Designing a nanobody against a Staphylococcaceae head-tail adaptor protein

A phenylalanine flanked by valines is the landmark of this site on the head-tail adaptor protein from Staphylococcaceae. Nearby lie a proline-containing loop, a tyrosine and several charged side chains. All structures here are models, and every effect on binding is predicted from them rather than measured.

Target sequence: MMTMTHLINKMNQVIEFQEKKRINDKGIVKESYETVFKAYAHIDTVWAKDYQTAVSSGTQNRVKFTIRFVPVEITNKMHIQFKGQTYEIKEVFPDYTNHEVISIMAEQVGL

Starting nanobody (VHH): EVQLAESGGGLVEPGGSLRLSCAASGRTFDEISIGWGRQAPGKQRELVATIFDTGLIGYVDSVKGRFTISRDNAKNTVYLQMNSLKPEDTAVYYCNAEQMSPDGGEESSWGQGTQVTVSS

Here is the predicted structure of the unmutated complex.
């Protein structure tokens, strides 16, 4: 198991958290996802040996992003942008005890 | 590298207010997230408020509604307005800055701290 210090040193990929913004333009609602903050993340993908479990549960395209704690609520209504790809947040696992890291399970969209 | 200098700590009675200031020096103030952490006696330091370079603001539940973080980019300064102070807010308060290192990792900078004491 990776230590907390070792995990933090592996948070070297930039990801962007996005929220849906709704703008009423003369009675016409426009929606877009806009970046609200960036974070450095460690990224885990599904390995081949876990593929059968992931397929049967519908999680074969899931990625785990792990970031340092931030005092912002991260919800499944947000998207993550990473290397030109959009991910929908599915589950968020904050560390309520120590406020050290937040783990986020997300699925790539648009495939 | 960014350097951080805190000020504004002191002794107040419960229910009182203080305003902390964090002056940041460095070239990329607009591009960093700046926050406040606190360390109470016998506890680990934890972030309680952050203002991101995008303008997004976050607070932990224990300070929501009582603390307000703001930034003045012209003065390279971040403020923490602390109202309705409680004895459990007693701690050393540290300013924090986060930015990417040249090696692609996260760099974290902390100031020297300013003592806040809430006591009758």
């Amino acid at each position: 198991m990776m230590t907390m210090t070792h995990l933090i040193n592996k948070m070297n990929q930039v990801i962007e958290f996005q929220e849906k913004k709704r703008i009423n333009d003369k009675g016409i609602v426009k929606e877009s996802y806009e970046t609200v903050f960036k974070a450095y993340a460690h990224i885990d993908t599904v390995w081949a040996k876990d593929y059968q479990t992931a397929v049967s549960s519908g999680t074969q395209n899931r990625v785990k992003f792990t970031i340092r704690f931030v005092p912002v609520e991260i919800t499944n209504k947000m998207h993550i942008q990473f290397k030109g790809q959009t991910y929908e947040i599915k589950e968020v696992f904050p560390d309520y005890t120590n406020h050290e890291v937040i783990s986020i399970m997300a699925e790539q969209v648009g495939l | 590298e960014v350097q951080l200098a805190e000020s504004g700590g002191g002794l107040v009675e419960p229910g009182g207010s203080l305003r902390l200031s964090c002056a940041a020096s460095g070239r990329t103030f607009d591009e960093i997230s700046i926050g406040w952490g606190r360390q109470a006696p016998g506890k680990q330091r934890e972030l309680v408020a952050t203002i991101f370079d995008t303008g997004l603001i976050g607070y932990v539940d224990s300070v929501k509604g009582r603390f307000t973080i703001s930034r003045d980019n012209a003065k390279n300064t971040v403020y923490l307005q602390m109202n309705s102070l409680k004895p459990e807010d007693t701690a050393v308060y540290y300013c924090n800055a986060e930015q990417m290192s040249p090696d692609g990792g996260e760099e974290s900078s902390w100031g020297q701290g300013t003592q806040v004491t809430v006591s009758s």

Numbering runs sequentially along each chain, with no antibody scheme, and all substitutions are in the nanobody. Its CDR2 starts out against target Val36, Phe37 and the loop from Val70 to Val72, while CDR3 meets target Tyr40 and Arg68. Each mutant is made from the running best and compared with it.

1. T54V changes a CDR2 threonine that packs against target Val36 and hydrogen-bonds to its backbone. The substitution is predicted to impair binding. No reliable binding arrangement emerges. Valine has nearly the same shape as threonine but lacks the hydroxyl, so the missing hydrogen bond is the likely cause.

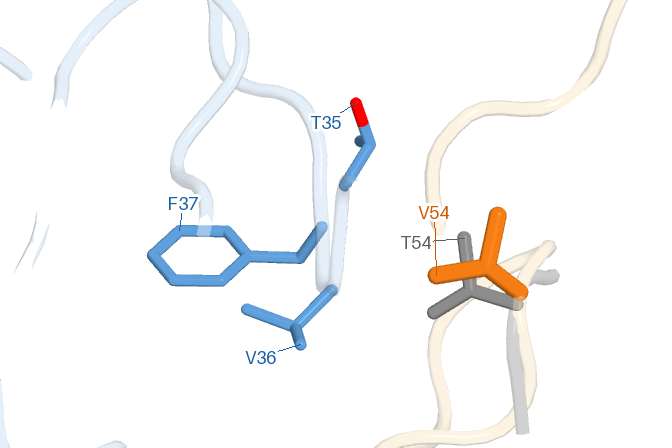
T54V beside target Thr35, Val36 and Phe37, with the old side chain gray, the new one orange and target residues blue. These views use one predicted model apiece and draw its polar contacts as dashes; the text counts only contacts that most of the models share.

2. L56I alters the CDR2 leucine resting on target Val36, Phe37 and Val72. The calculation strongly disfavors it, and the model cannot place the nanobody with confidence. Isoleucine is just as hydrophobic, but it branches closer to the backbone, which may fit this patch poorly.

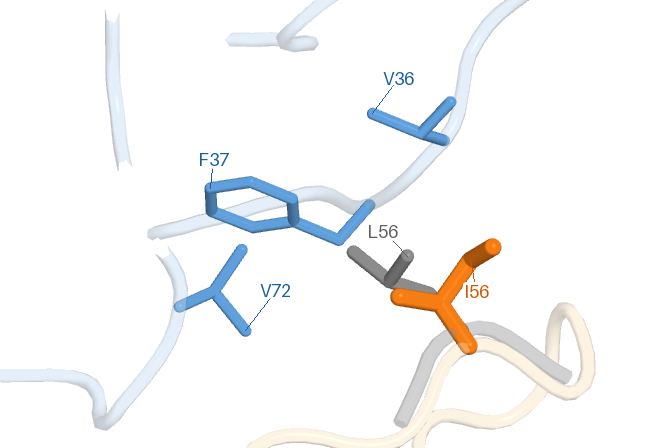
L56I with target Val36, Phe37 and Val72.

3. F52I/G104R replaces a CDR2 ring lying against target Phe37, Val70 and Val72, plus a CDR3 glycine that grazes target Met11, Asn12 and Tyr40. This mutant is predicted to bind much more weakly, and its placement is uncertain. Losing a broad aromatic surface could explain that, though the arginine may contribute.

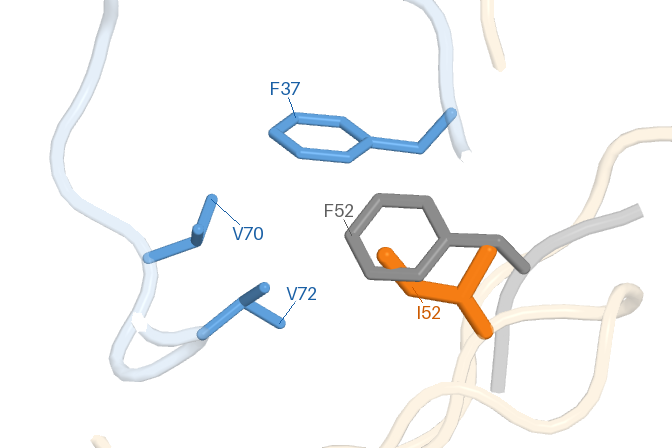
F52I with target Phe37, Val70 and Val72.

4. F52M/L56D/E106V changes both CDR2 residues covering target Phe37, along with a CDR3 glutamate that packs on target Tyr40 and Arg68 and forms a salt bridge with the latter. The combination is predicted to be highly deleterious. No dependable complex is found. Aspartate against a hydrophobic patch is a natural suspect, but the three effects cannot be separated.

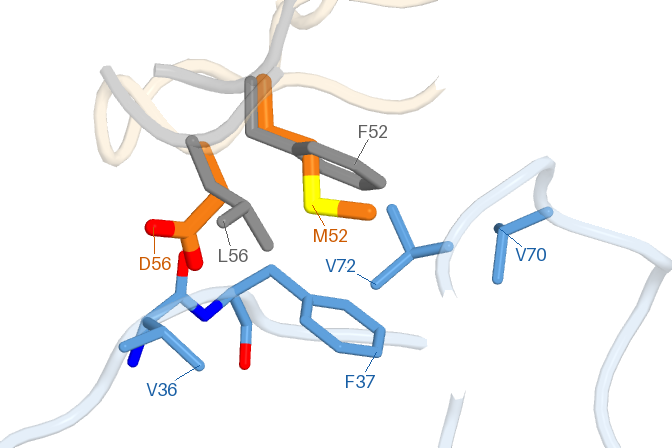
F52M and L56D, overlaid on the earlier design's pose, with target Val36, Phe37, Val70 and Val72.

5. L56P/S108D again replaces the leucine on the target's Phe37 patch, together with a CDR3 serine that only brushes target Arg68. Predicted binding is severely impaired, with no convincing orientation. Proline has less reach and restricts the backbone, which may outweigh any attraction between the new aspartate and Arg68.

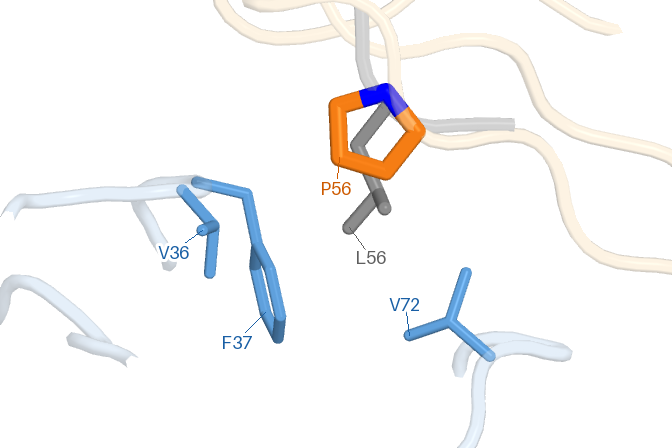
L56P with target Val36, Phe37 and Val72.

6. G58V/S108L enlarges two residues with marginal contacts, Gly58 near target Pro71 and Val72, and Ser108 near target Arg68. The pair is heavily disfavored by the calculation. The docking becomes unreliable, perhaps because there is little room for a side chain where CDR2 passes the target loop, although the leucine could also be responsible.

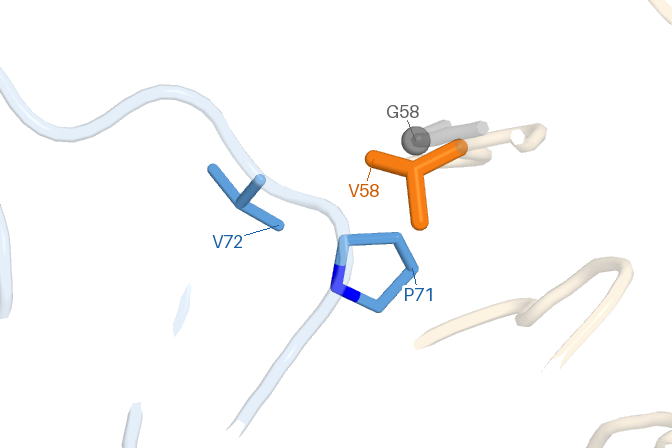
G58V with target Pro71 and Val72.

7. T54W puts tryptophan in place of the threonine bonded to the backbone of target Val36. Much weaker binding is predicted. The model settles on no trustworthy arrangement, probably because the ring removes the hydroxyl and adds considerable bulk next to the target strand.

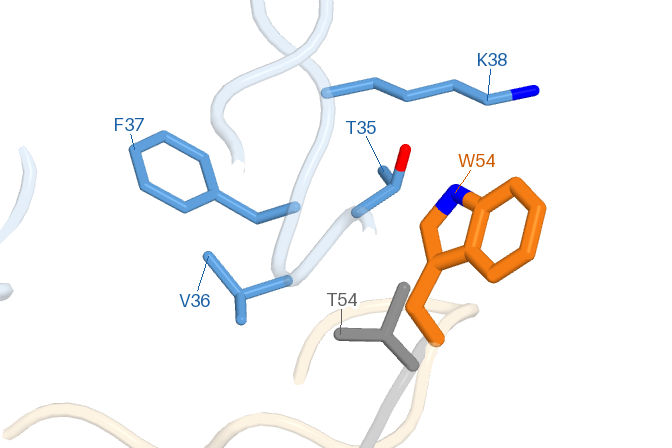
T54W with target Thr35, Val36, Phe37 and Lys38.

8. Y59D/E98K/Q99A changes CDR2 Tyr59, whose backbone hydrogen-bonds to that of target Pro71, and two CDR3 residues: Glu98, salt-bridged to target Arg68, and Gln99, which skims target Tyr40. The mutant is predicted to bind more weakly. Asp59 keeps the backbone bond, but neither Lys98 nor Ala99 makes a lasting contact. Reversing the charge near Arg68 is a plausible cause, though it is not isolated.

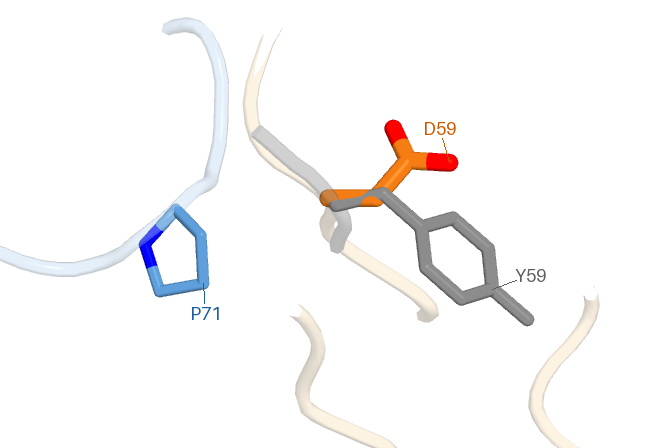
Y59D with target Pro71.

9. T54R swaps the threonine on target Val36 for a long, positive side chain. The calculation disfavors it. Arg54 packs on target Thr35, loses the bond to Val36 and comes close to the similarly charged target Lys38. The new packing apparently cannot make up for those costs.

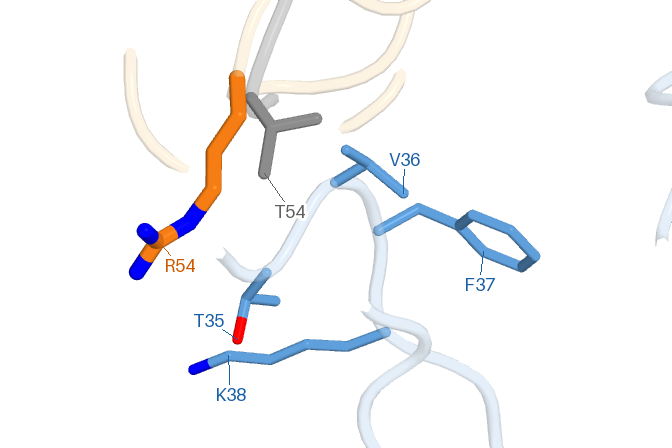
T54R with target Thr35, Val36, Phe37 and Lys38.

10. F52Y/G104L adds a hydroxyl to the ring on target Phe37, Val70 and Val72, and replaces the lightly contacting Gly104. Together they are predicted to be neutral. Tyr52 keeps Phe37 and Val72 but loses Val70, Leu104 finds no steady partner, and the salt bridge from nanobody Glu98 to target Arg68 disappears. Retaining an aromatic ring may be enough here. The starting design remains the running best.

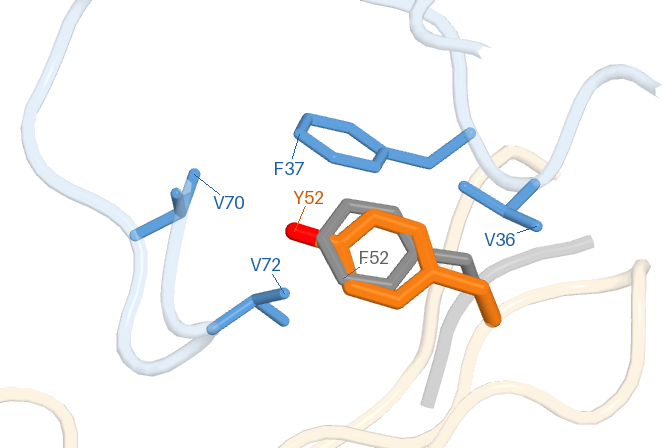
F52Y with target Val36, Phe37, Val70 and Val72.

11. T50V/G58Q/E106R changes CDR2 Thr50, which packs on target Pro71, the glycine beside that same proline, and the glutamate paired with target Arg68. The set is predicted to impair binding greatly, leaving no credible complex. Repulsion between arginines and crowding at position 58 are both possible reasons.

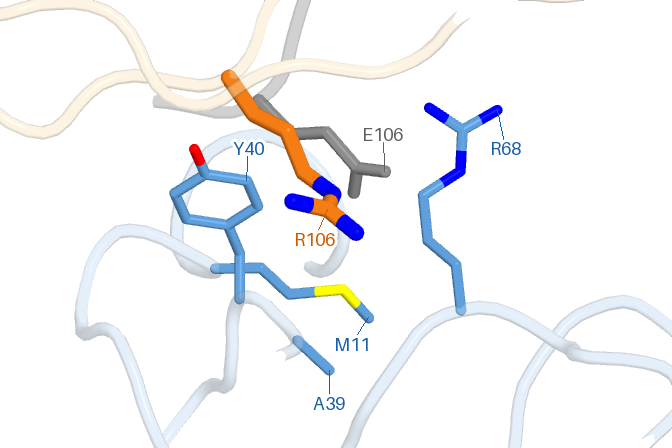
E106R, overlaid on the earlier design's pose, with target Met11, Ala39, Tyr40 and Arg68.

12. E106M makes a single change to the glutamate that lies on target Tyr40 and bridges to Arg68. It is predicted to improve binding and becomes the running best. Met106 still packs on both residues, reaches target Ile8 and Met11, and forms a backbone-to-backbone hydrogen bond with Met11. Elsewhere, nanobody Ile32 meets target Tyr40, and nanobody Asp53 forms a salt bridge with target Lys38. A flexible nonpolar chain seems to be worth more here than the original charge pair.

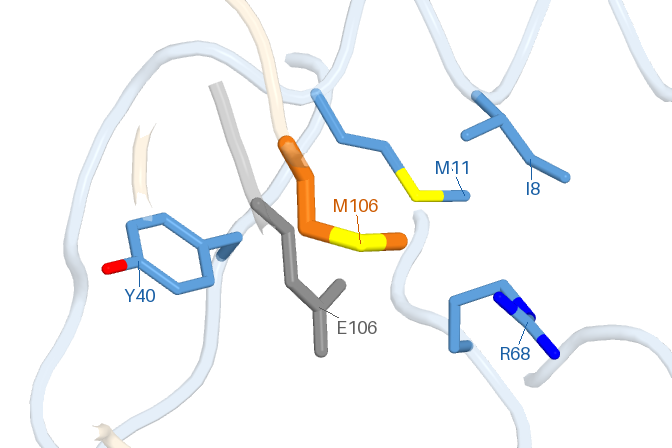
E106M with target Ile8, Met11, Tyr40 and Arg68.

13. L56F/G105S replaces the leucine, now touching target Phe37 and Val72, and a CDR3 glycine that grazes target Asn9, Met11 and Asn12. Predicted binding is essentially unchanged, so neither is kept. Phe56 extends the packing to target Glu19 and Val36, and nanobody Val60 gains target Pro71. Ser105 has no stable contact, and the new Ile32 and Asp53 interactions vanish, so gains and losses may cancel.

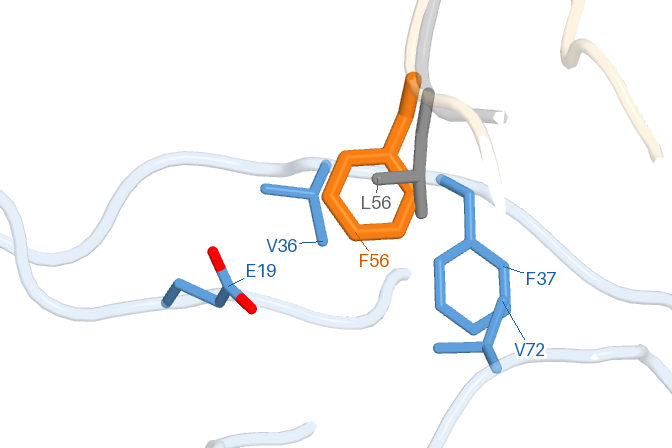
L56F with target Glu19, Val36, Phe37 and Val72.

14. M100V shortens a CDR3 methionine lying against target Asn12 and Tyr40. The substitution is predicted to be deleterious. Val100 retains only Tyr40, the Ile32 and Asp53 interactions are lost, and nanobody Met106 leaves target Ile8. In this version of the loop, methionine's reach may help support the surrounding contacts.

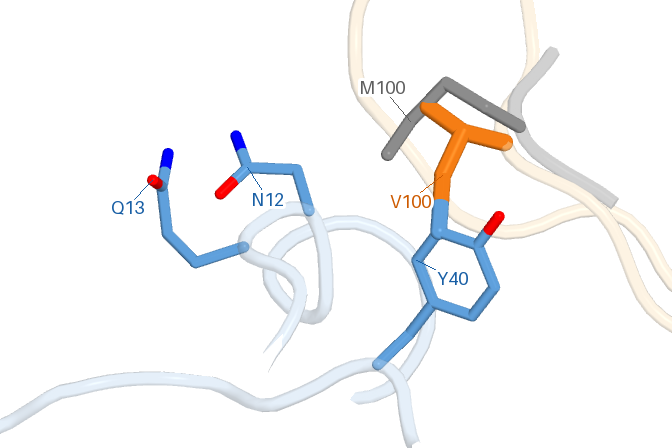
M100V with target Asn12, Gln13 and Tyr40.

15. L56Y/G104E/G105P replaces the leucine on target Phe37 and Val72 and two CDR3 glycines, of which only Gly105 lightly touches the target. This mutant is predicted to bind more tightly, and all three substitutions enter the running best. Tyr56 packs on target Glu19, Val36, Phe37 and Val72 and hydrogen-bonds to Glu19. Glu104 uses its backbone to bond to target Tyr40, which Pro105 just brushes. Nanobody Met100 gains target Lys38 and Ala39, while the Ile32 and Asp53 interactions and Met106's contact with Ile8 go. The tyrosine hydroxyl and a stiffer CDR3 could both contribute.

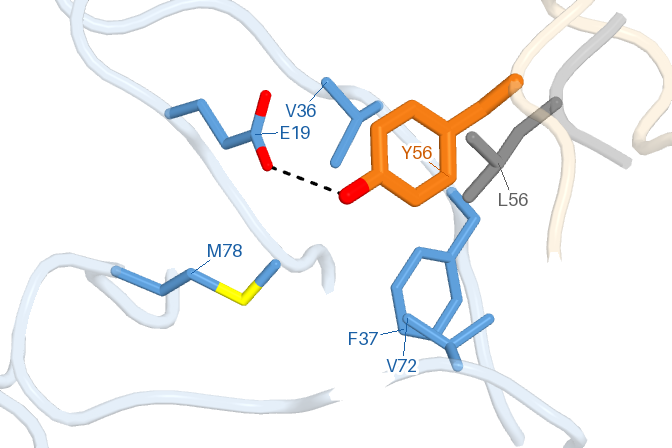
L56Y with target Glu19, Val36, Phe37, Val72 and Met78.

16. T54S/Y59M/E104D changes three residues that hydrogen-bond to target Val36, Pro71 and Tyr40, respectively. The calculation shows no clear preference, and the running best stays. Each bond survives, although Ser54 no longer packs on Val36. That makes chemical sense, since serine keeps the hydroxyl and the other two positions bond through their backbones.

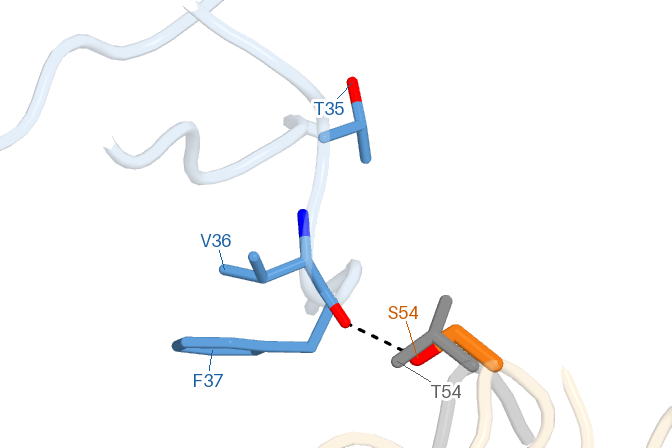
T54S with target Thr35, Val36 and Phe37.

17. Y59F/E98D alters the tyrosine bonded to target Pro71 and shortens Glu98, by now only marginally in contact with target Arg68. The predicted effect is neutral, and the pair is not carried forward. Phe59 preserves the backbone bond and Asp98 has no persistent contact, suggesting that neither the hydroxyl nor the longer acid adds much.

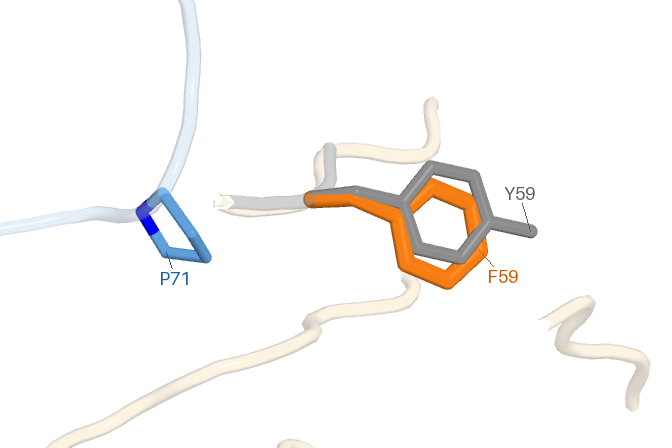
Y59F with target Pro71.

18. Y56I replaces the ring that covers target Val36, Phe37 and Val72 and bonds to Glu19. It is predicted to be strongly deleterious. Ile56 touches only Val36. Nanobody Glu104 loses its bond to target Tyr40 and Met106 leaves target Arg68, although nanobody Gln99 gains a backbone bond to Tyr40. As in mutant 2, isoleucine seems the wrong shape to span the patch.

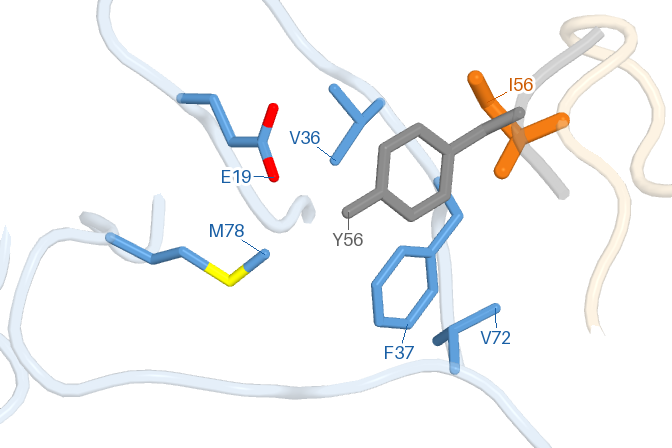
Y56I with target Glu19, Val36, Phe37, Val72 and Met78.

19. Q99Y/M100V changes a glutamine with no steady target contact and the methionine now resting on target Lys38, Ala39 and Tyr40. The calculation favors the pair, which joins the running best. Tyr99 merely grazes Tyr40, while Val100 keeps the methionine's partners, adds target Val14 and forms a backbone hydrogen bond to Lys38. Nanobody Pro102 also reaches Val14, and the Pro105 backbone bonds to Tyr40. The contrast with mutant 14 suggests that valine's value depends on its neighbors, whether Tyr99, the remodeled loop or both.

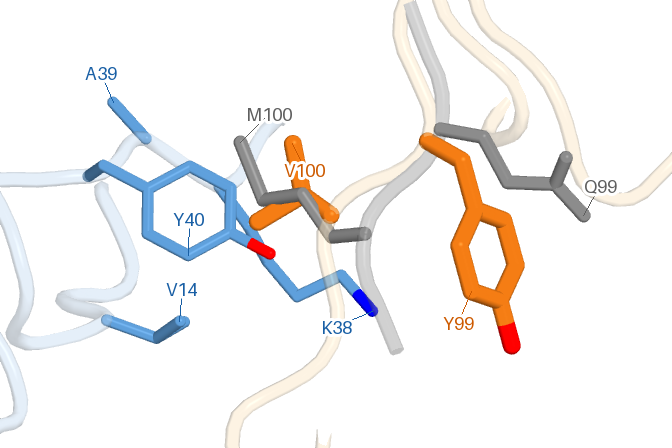
M100V and Q99Y with target Val14, Lys38, Ala39 and Tyr40.

The best design overall carries L56Y/Q99Y/M100V/G104E/G105P/E106M. It is predicted to bind much more tightly than the starting nanobody, and its interface is modeled with confidence.

Final sequence: EVQLAESGGGLVEPGGSLRLSCAASGRTFDEISIGWGRQAPGKQRELVATIFDTGYIGYVDSVKGRFTISRDNAKNTVYLQMNSLKPEDTAVYYCNAEYVSPDEPMESSWGQGTQVTVSS

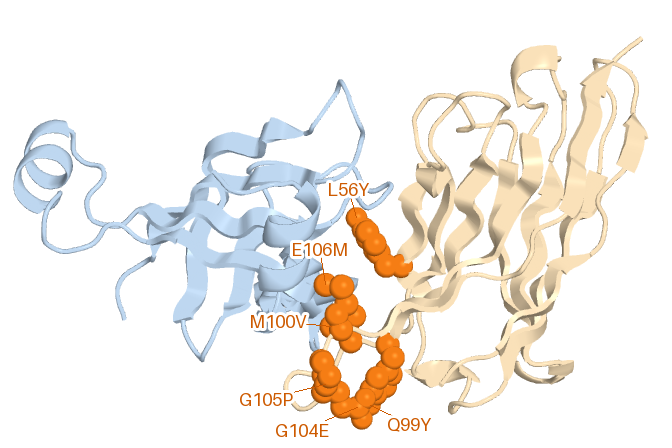
The whole final complex, with the target pale blue, the nanobody pale orange and side chains that differ from the start shown as orange spheres.

For this target, the predictions favor a CDR2 that covers Phe37 and Val72 with aromatic rings at nanobody positions 52 and 56, preferably with a tyrosine at 56 that can reach target Glu19. They favor a small hydroxyl side chain at 54 for the backbone of target Val36. Position 59 holds target Pro71 through its backbone and appears tolerant, while nanobody Thr50, Leu47 and Val60 complete the packing around target Phe69 and Pro71.

In CDR3, the predictions favor methionine at 106 against target Tyr40 and Arg68, and a loop whose backbone bonds to target Lys38 and Tyr40. Position 100 suits a nonpolar residue, with valine favored only in the final loop. They argue against isoleucine at 56 and valine, tryptophan or arginine at 54. On weaker evidence from combined substitutions, they also discourage losing the ring at 52, placing aspartate or proline at 56, enlarging Gly58, and putting positive charge near target Arg68.